# Fitting a nanobody to a helical face of a NUDIX hydrolase

A protein surface that mixes hydrocarbon with charge poses an awkward problem: a partner has to cover the nonpolar groups without stripping water from charges it cannot compensate. This site on a NUDIX hydrolase from Chloroflexota was such a surface. A helix presented leucines beside arginine and glutamate, and the neighbouring strands and loops added prolines, valines and further charges.

Target sequence: MPGPNLPADPGPPAAADIPPPDDPRPWQTLSTRQAFRNRWVGVALDQVHLPTGAVYEYTRLEPAGVGVGVVGFNAAGQVLLEREYRHGVGQVIWQLPGGLASPEEDLQAAGLRELLEETGYAPRAVTGETVRYLGAVWDNPALGPGQSHLFAAWDLVPVDRPRRDPAELVTLHWRSPGWLQEAVRRGEIQDRVVVAAVAYCMLNGWI

The starting binder was a nanobody of 113 residues: DVQLVESGGGLVQPGGSLRLSCAASESSISKYWMAWYRQGPGEQRELVAVINPKGDTAYADSVKGRFTISRDNAKNMVYLLMSNLRPEDTAVYYCNRFYEPPWGQGTQVTVSS

This is the structural model for those sequences.
């Protein structure tokens, strides 16, 4: 459990905002067309103008929304994890509770909603001591702008589950932080959201 | 920006009942998960009850069986029916979209003999 002394605020970026003299330049998007779309994903084709003068057609994905994930701890310090079949990789994998935020939804609220909906757990109280933002990662910047935002939550307690359908395909597991760190270290967990959450928690000294 | 105003608090004897109301204005709440929270003297604000858009509910253990959350989307209202009140239920009660700031003024409930 984190102590009462939080790490120092990193403060605003200093003069290091100045990019290196030879920093690569952004490309200019000349036009975009939609090559494919369903309710899960869009495929866009950008005509881009490189700084060299070349014109390229770049393929990118348009995500369905902004991702959220929660690394949650109970009073004993165990982490709540999920096992779920992910058809995109054809495997049952370890994950954190999470999902997509609605367009107008606060991201912390979205993470805690997904936690409750999928697992039936919620933090007993919501304060700066029991829920913290960890950071964000791009899902795959080579393909698109999708991001996942990660939160830590402590003192998870059971509540009645208000919804059942998504959670019926997921199993829940409490694991020690040491088990989790070792599973990530050995490559047994490859989900980027879990790996990033572990990294953020270690950097903050919480695990 | 949704405006939420809590009302219905007051002084009540142990074992009594109160019904809290949460009136939303400016925006519809029908698509959102809504919740009641409370903060007792010297305590952290804690979840009491939650209701999703379909009307499914969940409760903190300390109030299960005694409190009932409900919603009326047509009137843009959320309610908390509190029965069999105990002194430990004394708190300021807040209504909001699930875990979303900012918090309003709340409504005081005092359970005292």
């Amino acid at each position: 459990m984190p102590g009462p002394n939080l790490p120092a605020d990193p403060g605003p970026p200093a003069a290091a905002d100045i990019p290196p003299p030879d920093d690569p330049r952004p490309w200019q998007t000349l036009s975009t067309r939609q090559a494919f779309r369903n309710r899960w994903v869009g495929v866009a084709l950008d005509q881009v103008h490189l700084p060299t003068g070349a014109v390229y057609e770049y393929t990118r994905l348009e995500p369905a929304g902004v991702g959220v994930g929660v690394v949650g701890f109970n009073a004993a310090g165990q982490v709540l994890l999920e096992r779920e079949y992910r058809h995109g990789v054809g495997q049952v994998i370890w994950q954190l509770p999470g999902g997509l935020a609605s367009p107008e939804e606060d991201l912390q609220a979205a993470g805690l909603r997904e936690l409750l909906e999928e697992t039936g757990y919620a933090p007993r109280a919501v304060t700066g001591e029991t829920v913290r933002y960890l950071g964000a990662v791009w899902d795959n910047p080579a393909l698109g702008p999708g991001q996942s935002h990660l939160f830590a939550a402590w003192d998870l307690v059971p509540v009645d589950r208000p919804r059942r359908d998504p959670a019926e395909l997921v199993t829940l597991h409490w694991r020690s932080p040491g088990w989790l760190q070792e599973a990530v270290r050995r490559g047994e967990i490859q989900d980027r959201v879990v790996v990033a959450a572990v990294a953020y928690c270690m950097l903050n000294g919480w695990i | 920006d949704v405006q939420l105003v809590e009302s219905g608090g007051g002084l009540v004897q142990p074992g009594g009942s109160l019904r809290l109301s949460c009136a939303a204005s400016e925006s519809s709440i029908s698509k959102y998960w809504m919740a009641w929270y409370r903060q007792g003297p010297g305590e952290q604000r804690e979840l009491v009850a939650v209701i999703n858009p379909k009307g499914d509910t969940a409760y903190a253990d300390s109030v299960k069986g005694r409190f009932t959350i409900s919603r009326d989307n047509a009137k843009n209202m959320v309610y908390l029916l509190m029965s069999n009140l105990r002194p430990e239920d004394t708190a300021v009660y807040y209504c909001n979209r699930f875990y979303e700031p900012p918090w309003g003024q709340g409504t005081q409930v005092t359970v005292s003999s």

Structures and outcomes alike were computed, not measured, with each effect inferred from how favourably one modelled interface compared with another. Numbering runs sequentially along each chain and follows no antibody scheme.

In the starting model, all three binding loops reached the target helix, through W33 in CDR1, V50 in CDR2, and F98, Y99 and E100 in CDR3. From the binder's framework, K64 formed a salt bridge with target D160. Each candidate was made by changing the reference, meaning the best binder so far.

## 1. F98E+Y99W

In the binder's CDR3, F98 lay against target L112, R113 and L116, while Y99 touched target L112, P123 and V126 and hydrogen-bonded to the P123 backbone. Changing both was predicted to be severely damaging, and no reliable binding arrangement emerged. A carboxylate among leucines is a plausible cause, although the bulkier tryptophan may also have interfered.

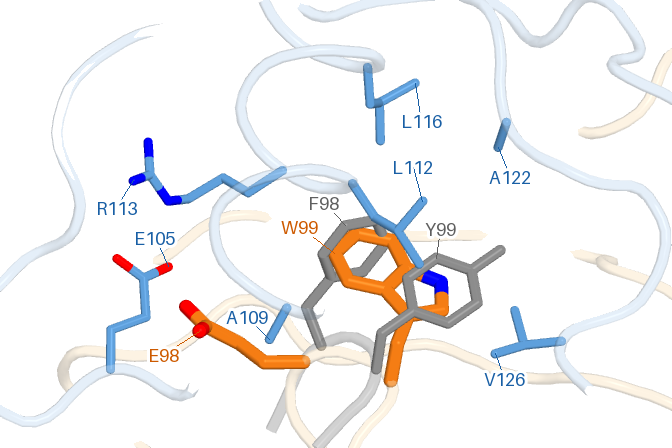
Binder changes F98E+Y99W near target L112, R113, L116 and V126, with old side chains in gray, new ones in orange and target residues in blue. Only one of the repeated predictions is pictured each time, with dashes for its possible hydrogen bonds; only those that persist from model to model count as bonds in the text.

## 2. W33F+A58Y+Y99F

Binder W33 covered target R113, L116, E117 and P162, A58 in CDR2 met target D160 and P162, and Y99 made its hydrogen bond to target P123. The combination was predicted to be advantageous and became the reference.

F33 kept the helix contacts but let go of target P162. Y58 reached across target L116, V159, R161 and P162, and F99 retained the tyrosine's packing without its hydrogen bond. The added ring at 58 may have filled spare room, but the gain could not be assigned to any one change.

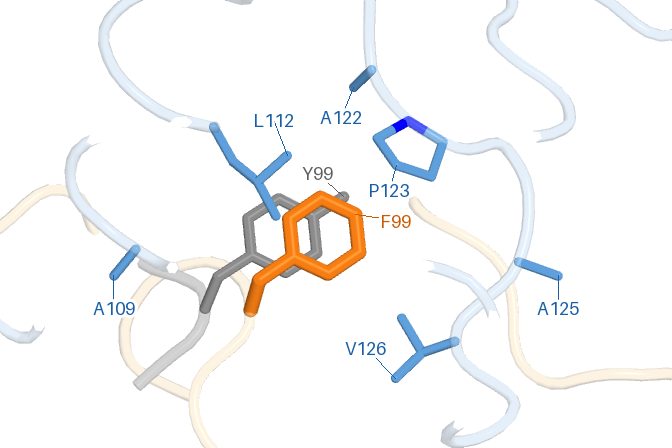
Binder change Y99F among target L112, P123 and V126.

## 3. Y58W+F98N+F99Y

This candidate enlarged the ring beside target L116 and P162, replaced the ring on the helix with an amide, and restored the hydroxyl near target P123. The prediction was of heavy damage, with the binder no longer placed convincingly. Since Y99 had been accommodated at the start, suspicion fell more on lost packing at 98 or crowding at 58.

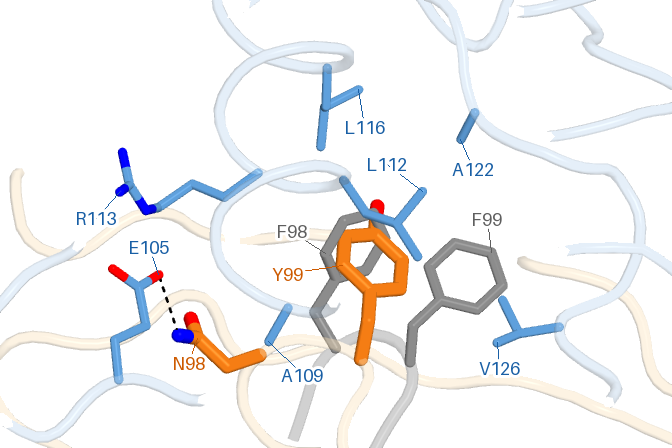
Binder changes F98N+F99Y with target L112, R113, L116 and V126.

## 4. Y58G

Binder Y58 spanned the gap from target L116 to the loop bearing V159, R161 and P162. Removing its side chain was predicted to be highly damaging and left no dependable model of the complex. The lost packing probably mattered, and because the starting design had docked with only alanine here, glycine's flexibility may have added to the cost.

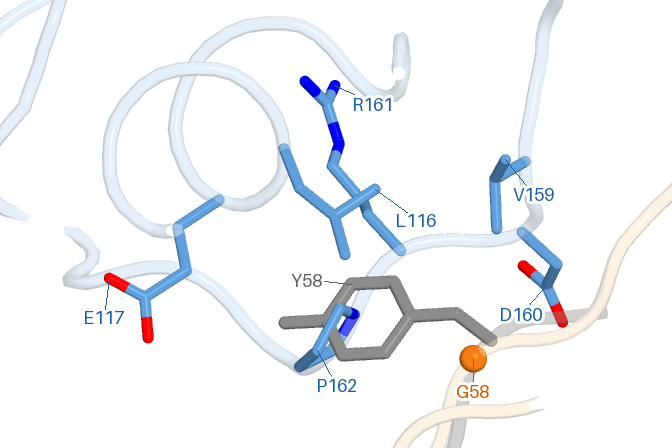
Binder change Y58G beside target L116, V159, R161 and P162.

## 5. V50I+Y58L+F99I

Binder V50 and Y58 both touched target L116, and F99 rested on target L112, P123 and V126. Although all the replacements were hydrophobic, together they were predicted to be severely damaging. No contacts could be trusted, but the result suggested that shape counted: branched chains may substitute poorly for flat rings, or isoleucine may have crowded position 50.

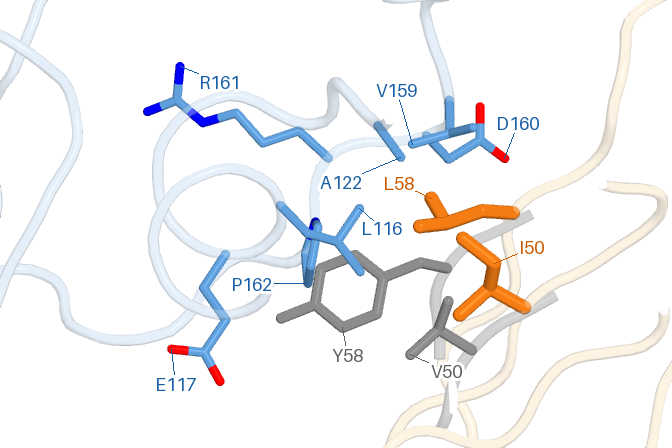
Binder changes V50I+Y58L near target L116, V159 and P162.

## 6. F33N

In CDR1, binder F33 lay over target R113, L116 and E117. Asparagine here was predicted to do great damage on its own, and the binder found no settled position. A small amide probably could not replace a ring that covered both leucine and the hydrocarbon stems of charged side chains.

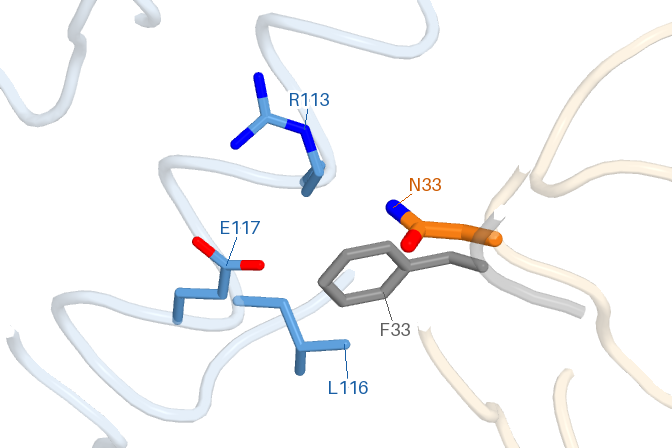
Binder change F33N facing target R113, L116 and E117.

## 7. F33S+Y59K

The same ring on the helix was changed along with binder Y59, whose backbone hydrogen-bonded to that of target D160. This pair was predicted to be strongly damaging and gave no credible complex. Lysine can in principle make the same backbone bond, so loss of the F33 ring was the simpler explanation, though an effect at 59 remained possible.

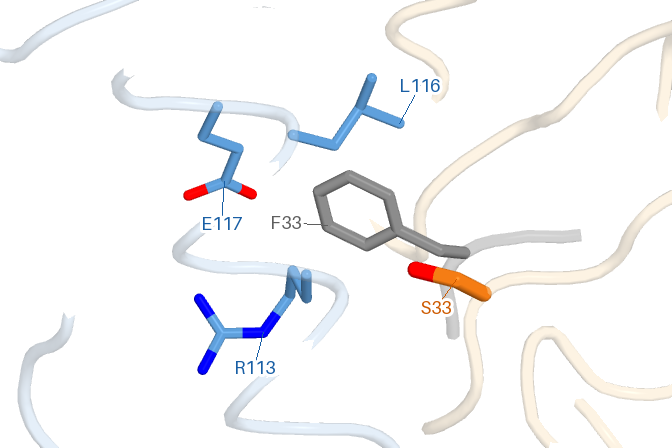
Binder change F33S opposite target R113, L116 and E117.

## 8. F33W+F98Y+F99L

The binder's phenylalanines at 33, 98 and 99 together covered target L112, R113, L116 and E117 and extended to target P123 and V126. Replacing them all was predicted to be very damaging, leaving the docking uncertain. Tryptophan had served at 33 in the starting design, which pointed tentatively to the new hydroxyl at 98 or the missing ring at 99.

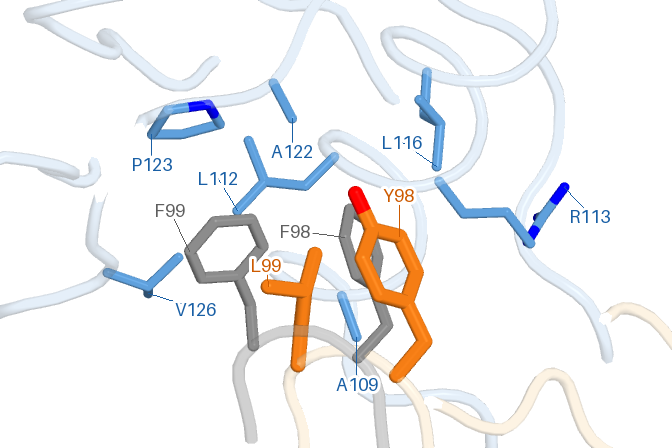
Binder changes F98Y+F99L with target L112, L116, P123 and V126.

## 9. Y58A+F98Y

Binder Y58 and F98 shared target L116, the former also reaching target P162 and the latter target L112 and R113. Severe damage was predicted for the pair, and no clear interface formed. Returning to alanine presumably gave up packing, while the hydroxyl at 98 may have been buried without a partner.

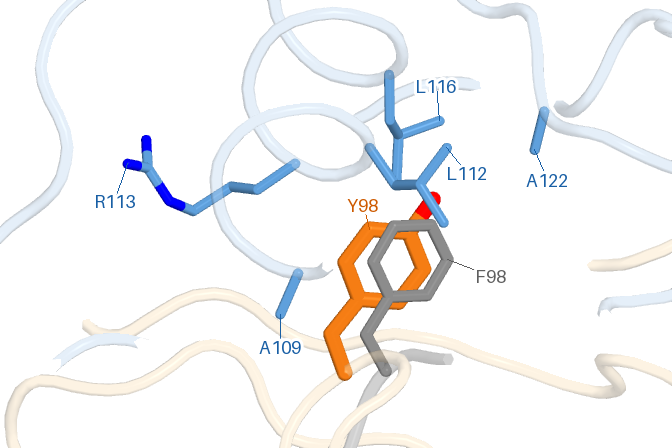
Binder change F98Y against target L112, R113 and L116.

## 10. V50L+F98Y

Here tyrosine at 98 accompanied a longer side chain at binder position 50, where valine had touched target L116. These changes too were predicted to be greatly damaging, with no trustworthy placement. Both added bulk around the same leucine, so crowding was plausible, but neither was tested alone.

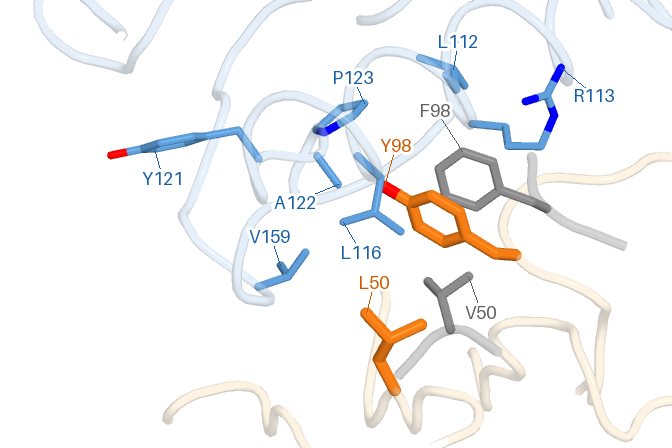
Binder changes V50L+F98Y around target L112, R113 and L116.

## 11. Y58R

Arginine replaced the binder tyrosine that contacted target L116, V159, R161 and P162. It was predicted to be severely damaging, and the model offered no firm binding geometry. Despite the acidic target residues nearby, a flexible cation probably made a poor substitute for a ring, especially beside target R161.

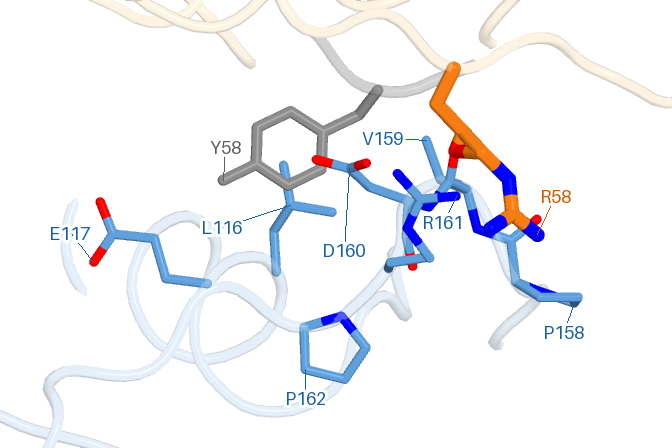
Binder change Y58R near target L116, E117, D160, R161 and P162.

## 12. Y32F

Binder Y32 in CDR1 had hydrogen-bonded to target E104 at the start but had no consistent partner in the reference. Deleting its hydroxyl was predicted to be advantageous, and the change was carried forward. F32 only grazed target E104, so direct contacts did not explain the gain.

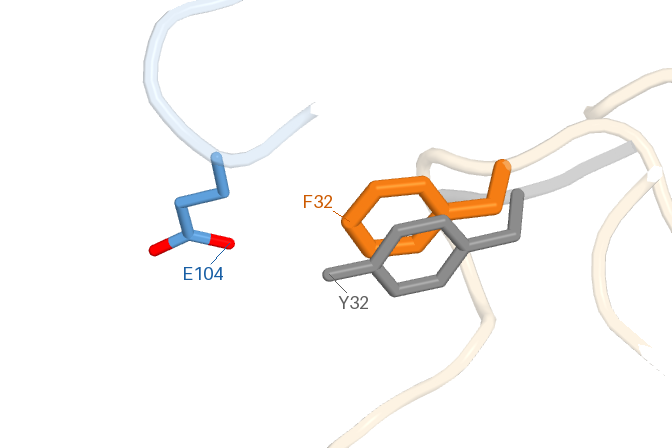
Binder change Y32F beside target E104.

## 13. Y58F

In the new reference, binder Y58 leaned on target L116, R161 and P162. Phenylalanine was predicted to be tolerated, with essentially no gain or loss, and the reference kept tyrosine. F58 still met target L116 and R161, though no longer P162. Set against glycine and arginine, this suggested that the ring did the work and the hydroxyl was dispensable.

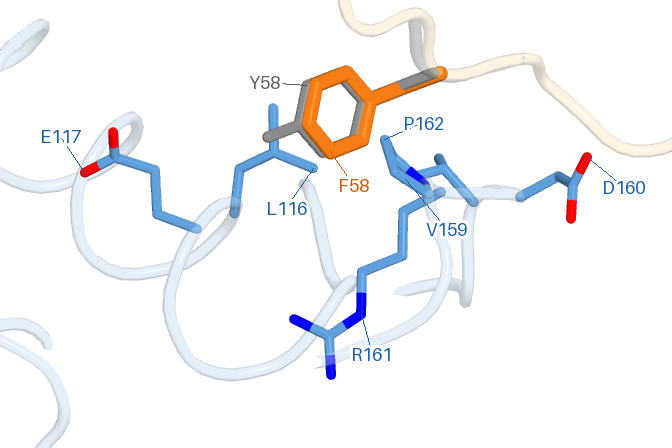
Binder change Y58F with target L116, R161 and P162.

## 14. D56P

Binder D56 in CDR2 sat against target P162. The change to proline was predicted to be damaging, though less so than the earlier losses. P56 touched the same residue, so the contacts gave no explanation. Proline may have constrained the loop unfavourably, or the aspartate's charge may have been useful.

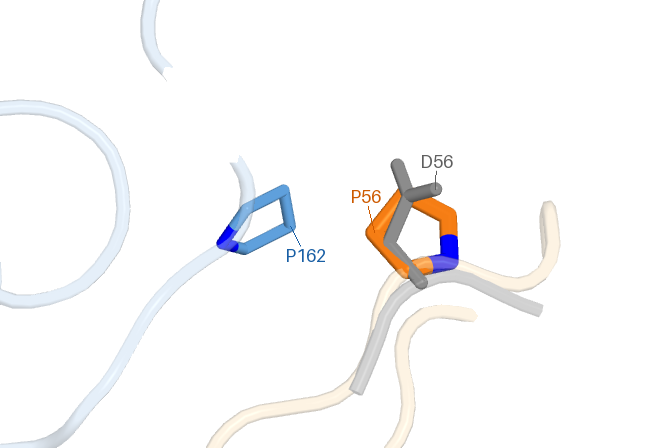
Binder change D56P next to target P162.

## 15. K31G+F33D

Within CDR1, binder K31 made no lasting contact, while F33 now lay on target R113 and E117. The double change was predicted to be highly damaging and yielded no well-defined complex. Any attraction between aspartate and target R113 was probably outweighed by loss of the ring or repulsion from target E117, and glycine may also have loosened the loop.

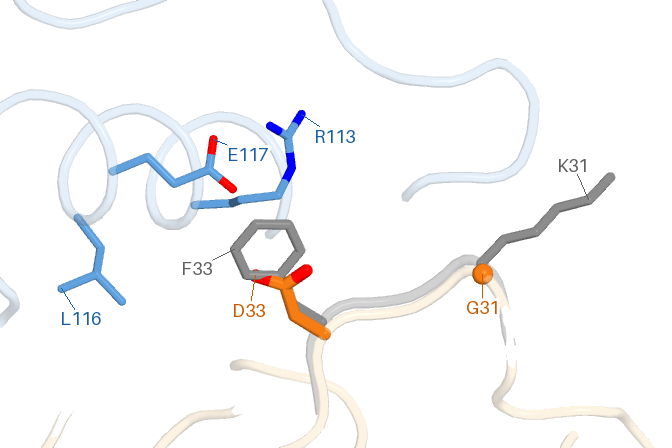
Binder changes K31G+F33D with target R113, L116 and E117.

## 16. F33K+Y58Q

Flexible polar chains replaced the binder rings that met target R113 and E117 (position 33) and target L116, R161 and P162 (position 58). Heavy damage was again predicted, and the binder's position could not be established. Lysine might have paired with target E117, but apparently nothing made up for the missing aromatic surface.

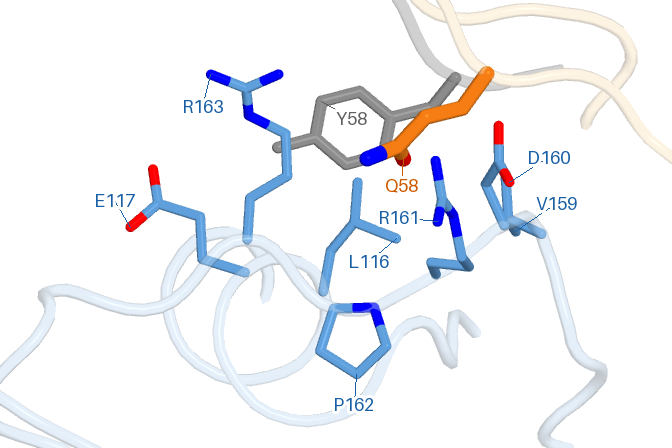
Binder change Y58Q near target L116, R161 and P162.

## 17. N52D+P101G

Neither binder N52 in CDR2 nor P101 in CDR3 touched the target consistently. Changing them together was predicted to be advantageous, and this candidate became the reference. D52 and G101 also lacked regular partners, leaving the gain unexplained by contacts. Longer-range electrostatics or a more relaxed CDR3 could have contributed, but the two changes were not separated.

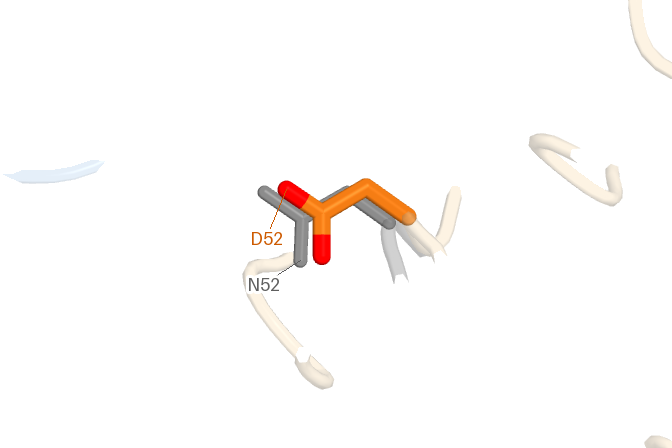
Binder change N52D, with no target residue close enough to be drawn.

## 18. T57E

Binder T57 in CDR2 lightly brushed target D160, R161 and P162. Glutamate was predicted to be tolerated, making no real difference, and was not adopted. It kept the same glancing contacts and formed no salt bridge with target R161, probably because the side chain stayed mostly in solvent.

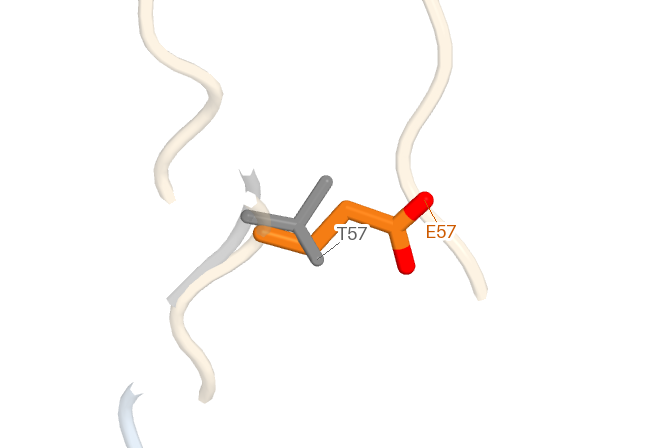
Binder change T57E, with no target residue near enough to be shown.

## What the target asked of a binder

The best design was candidate 17, which carried Y32F+W33F+N52D+A58Y+Y99F+P101G. It was predicted to be far better than the starting nanobody, and its interface was modelled with confidence.

Final sequence: DVQLVESGGGLVQPGGSLRLSCAASESSISKFFMAWYRQGPGEQRELVAVIDPKGDTYYADSVKGRFTISRDNAKNMVYLLMSNLRPEDTAVYYCNRFFEGPWGQGTQVTVSS

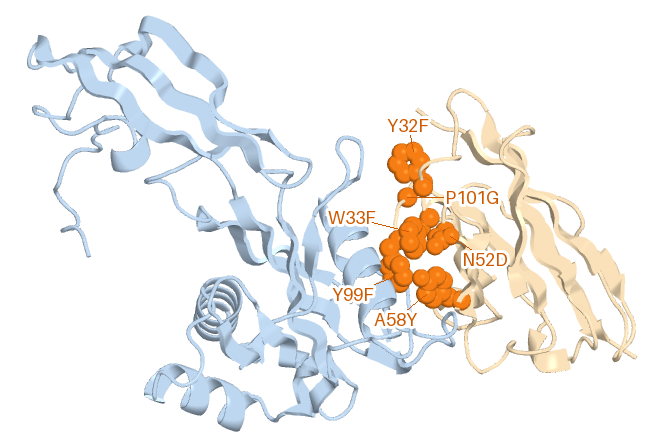
The whole final complex, with the target in pale blue, the binder in pale orange and side chains that differ from the start as orange spheres.

The predictions favoured aromatic rings gathered around target L112 and L116. Binder F33 and F98 covered the helix, F99 linked it to target P123 and V126, and Y58 linked it to target R161, with compact V50 also against target L116. Tyrosine or phenylalanine suited position 58, and phenylalanine was the favoured residue at 33, 98 and 99. The evidence for a ring was firmest at 33 and 58, since positions 50, 98 and 99 were never changed alone.

Around this core, binder R45, L47 and Y59 made backbone hydrogen bonds to target V126, R124 and D160, respectively, and binder K64 kept its salt bridge. Framework residues Y37, Q44, E46 and W103 packed along the target stretch from R124 to T127, although no candidate tested their contribution.

The predictions disfavoured small, polar or charged replacements for the central rings, even beside charged target residues. They also went against proline at 56 and every combination that enlarged V50, added a hydroxyl to F98 or made position 99 aliphatic. Once the rings were in place, they favoured leaving that core intact and making modest changes at its edges: phenylalanine at 32, and aspartate at 52 together with glycine at 101.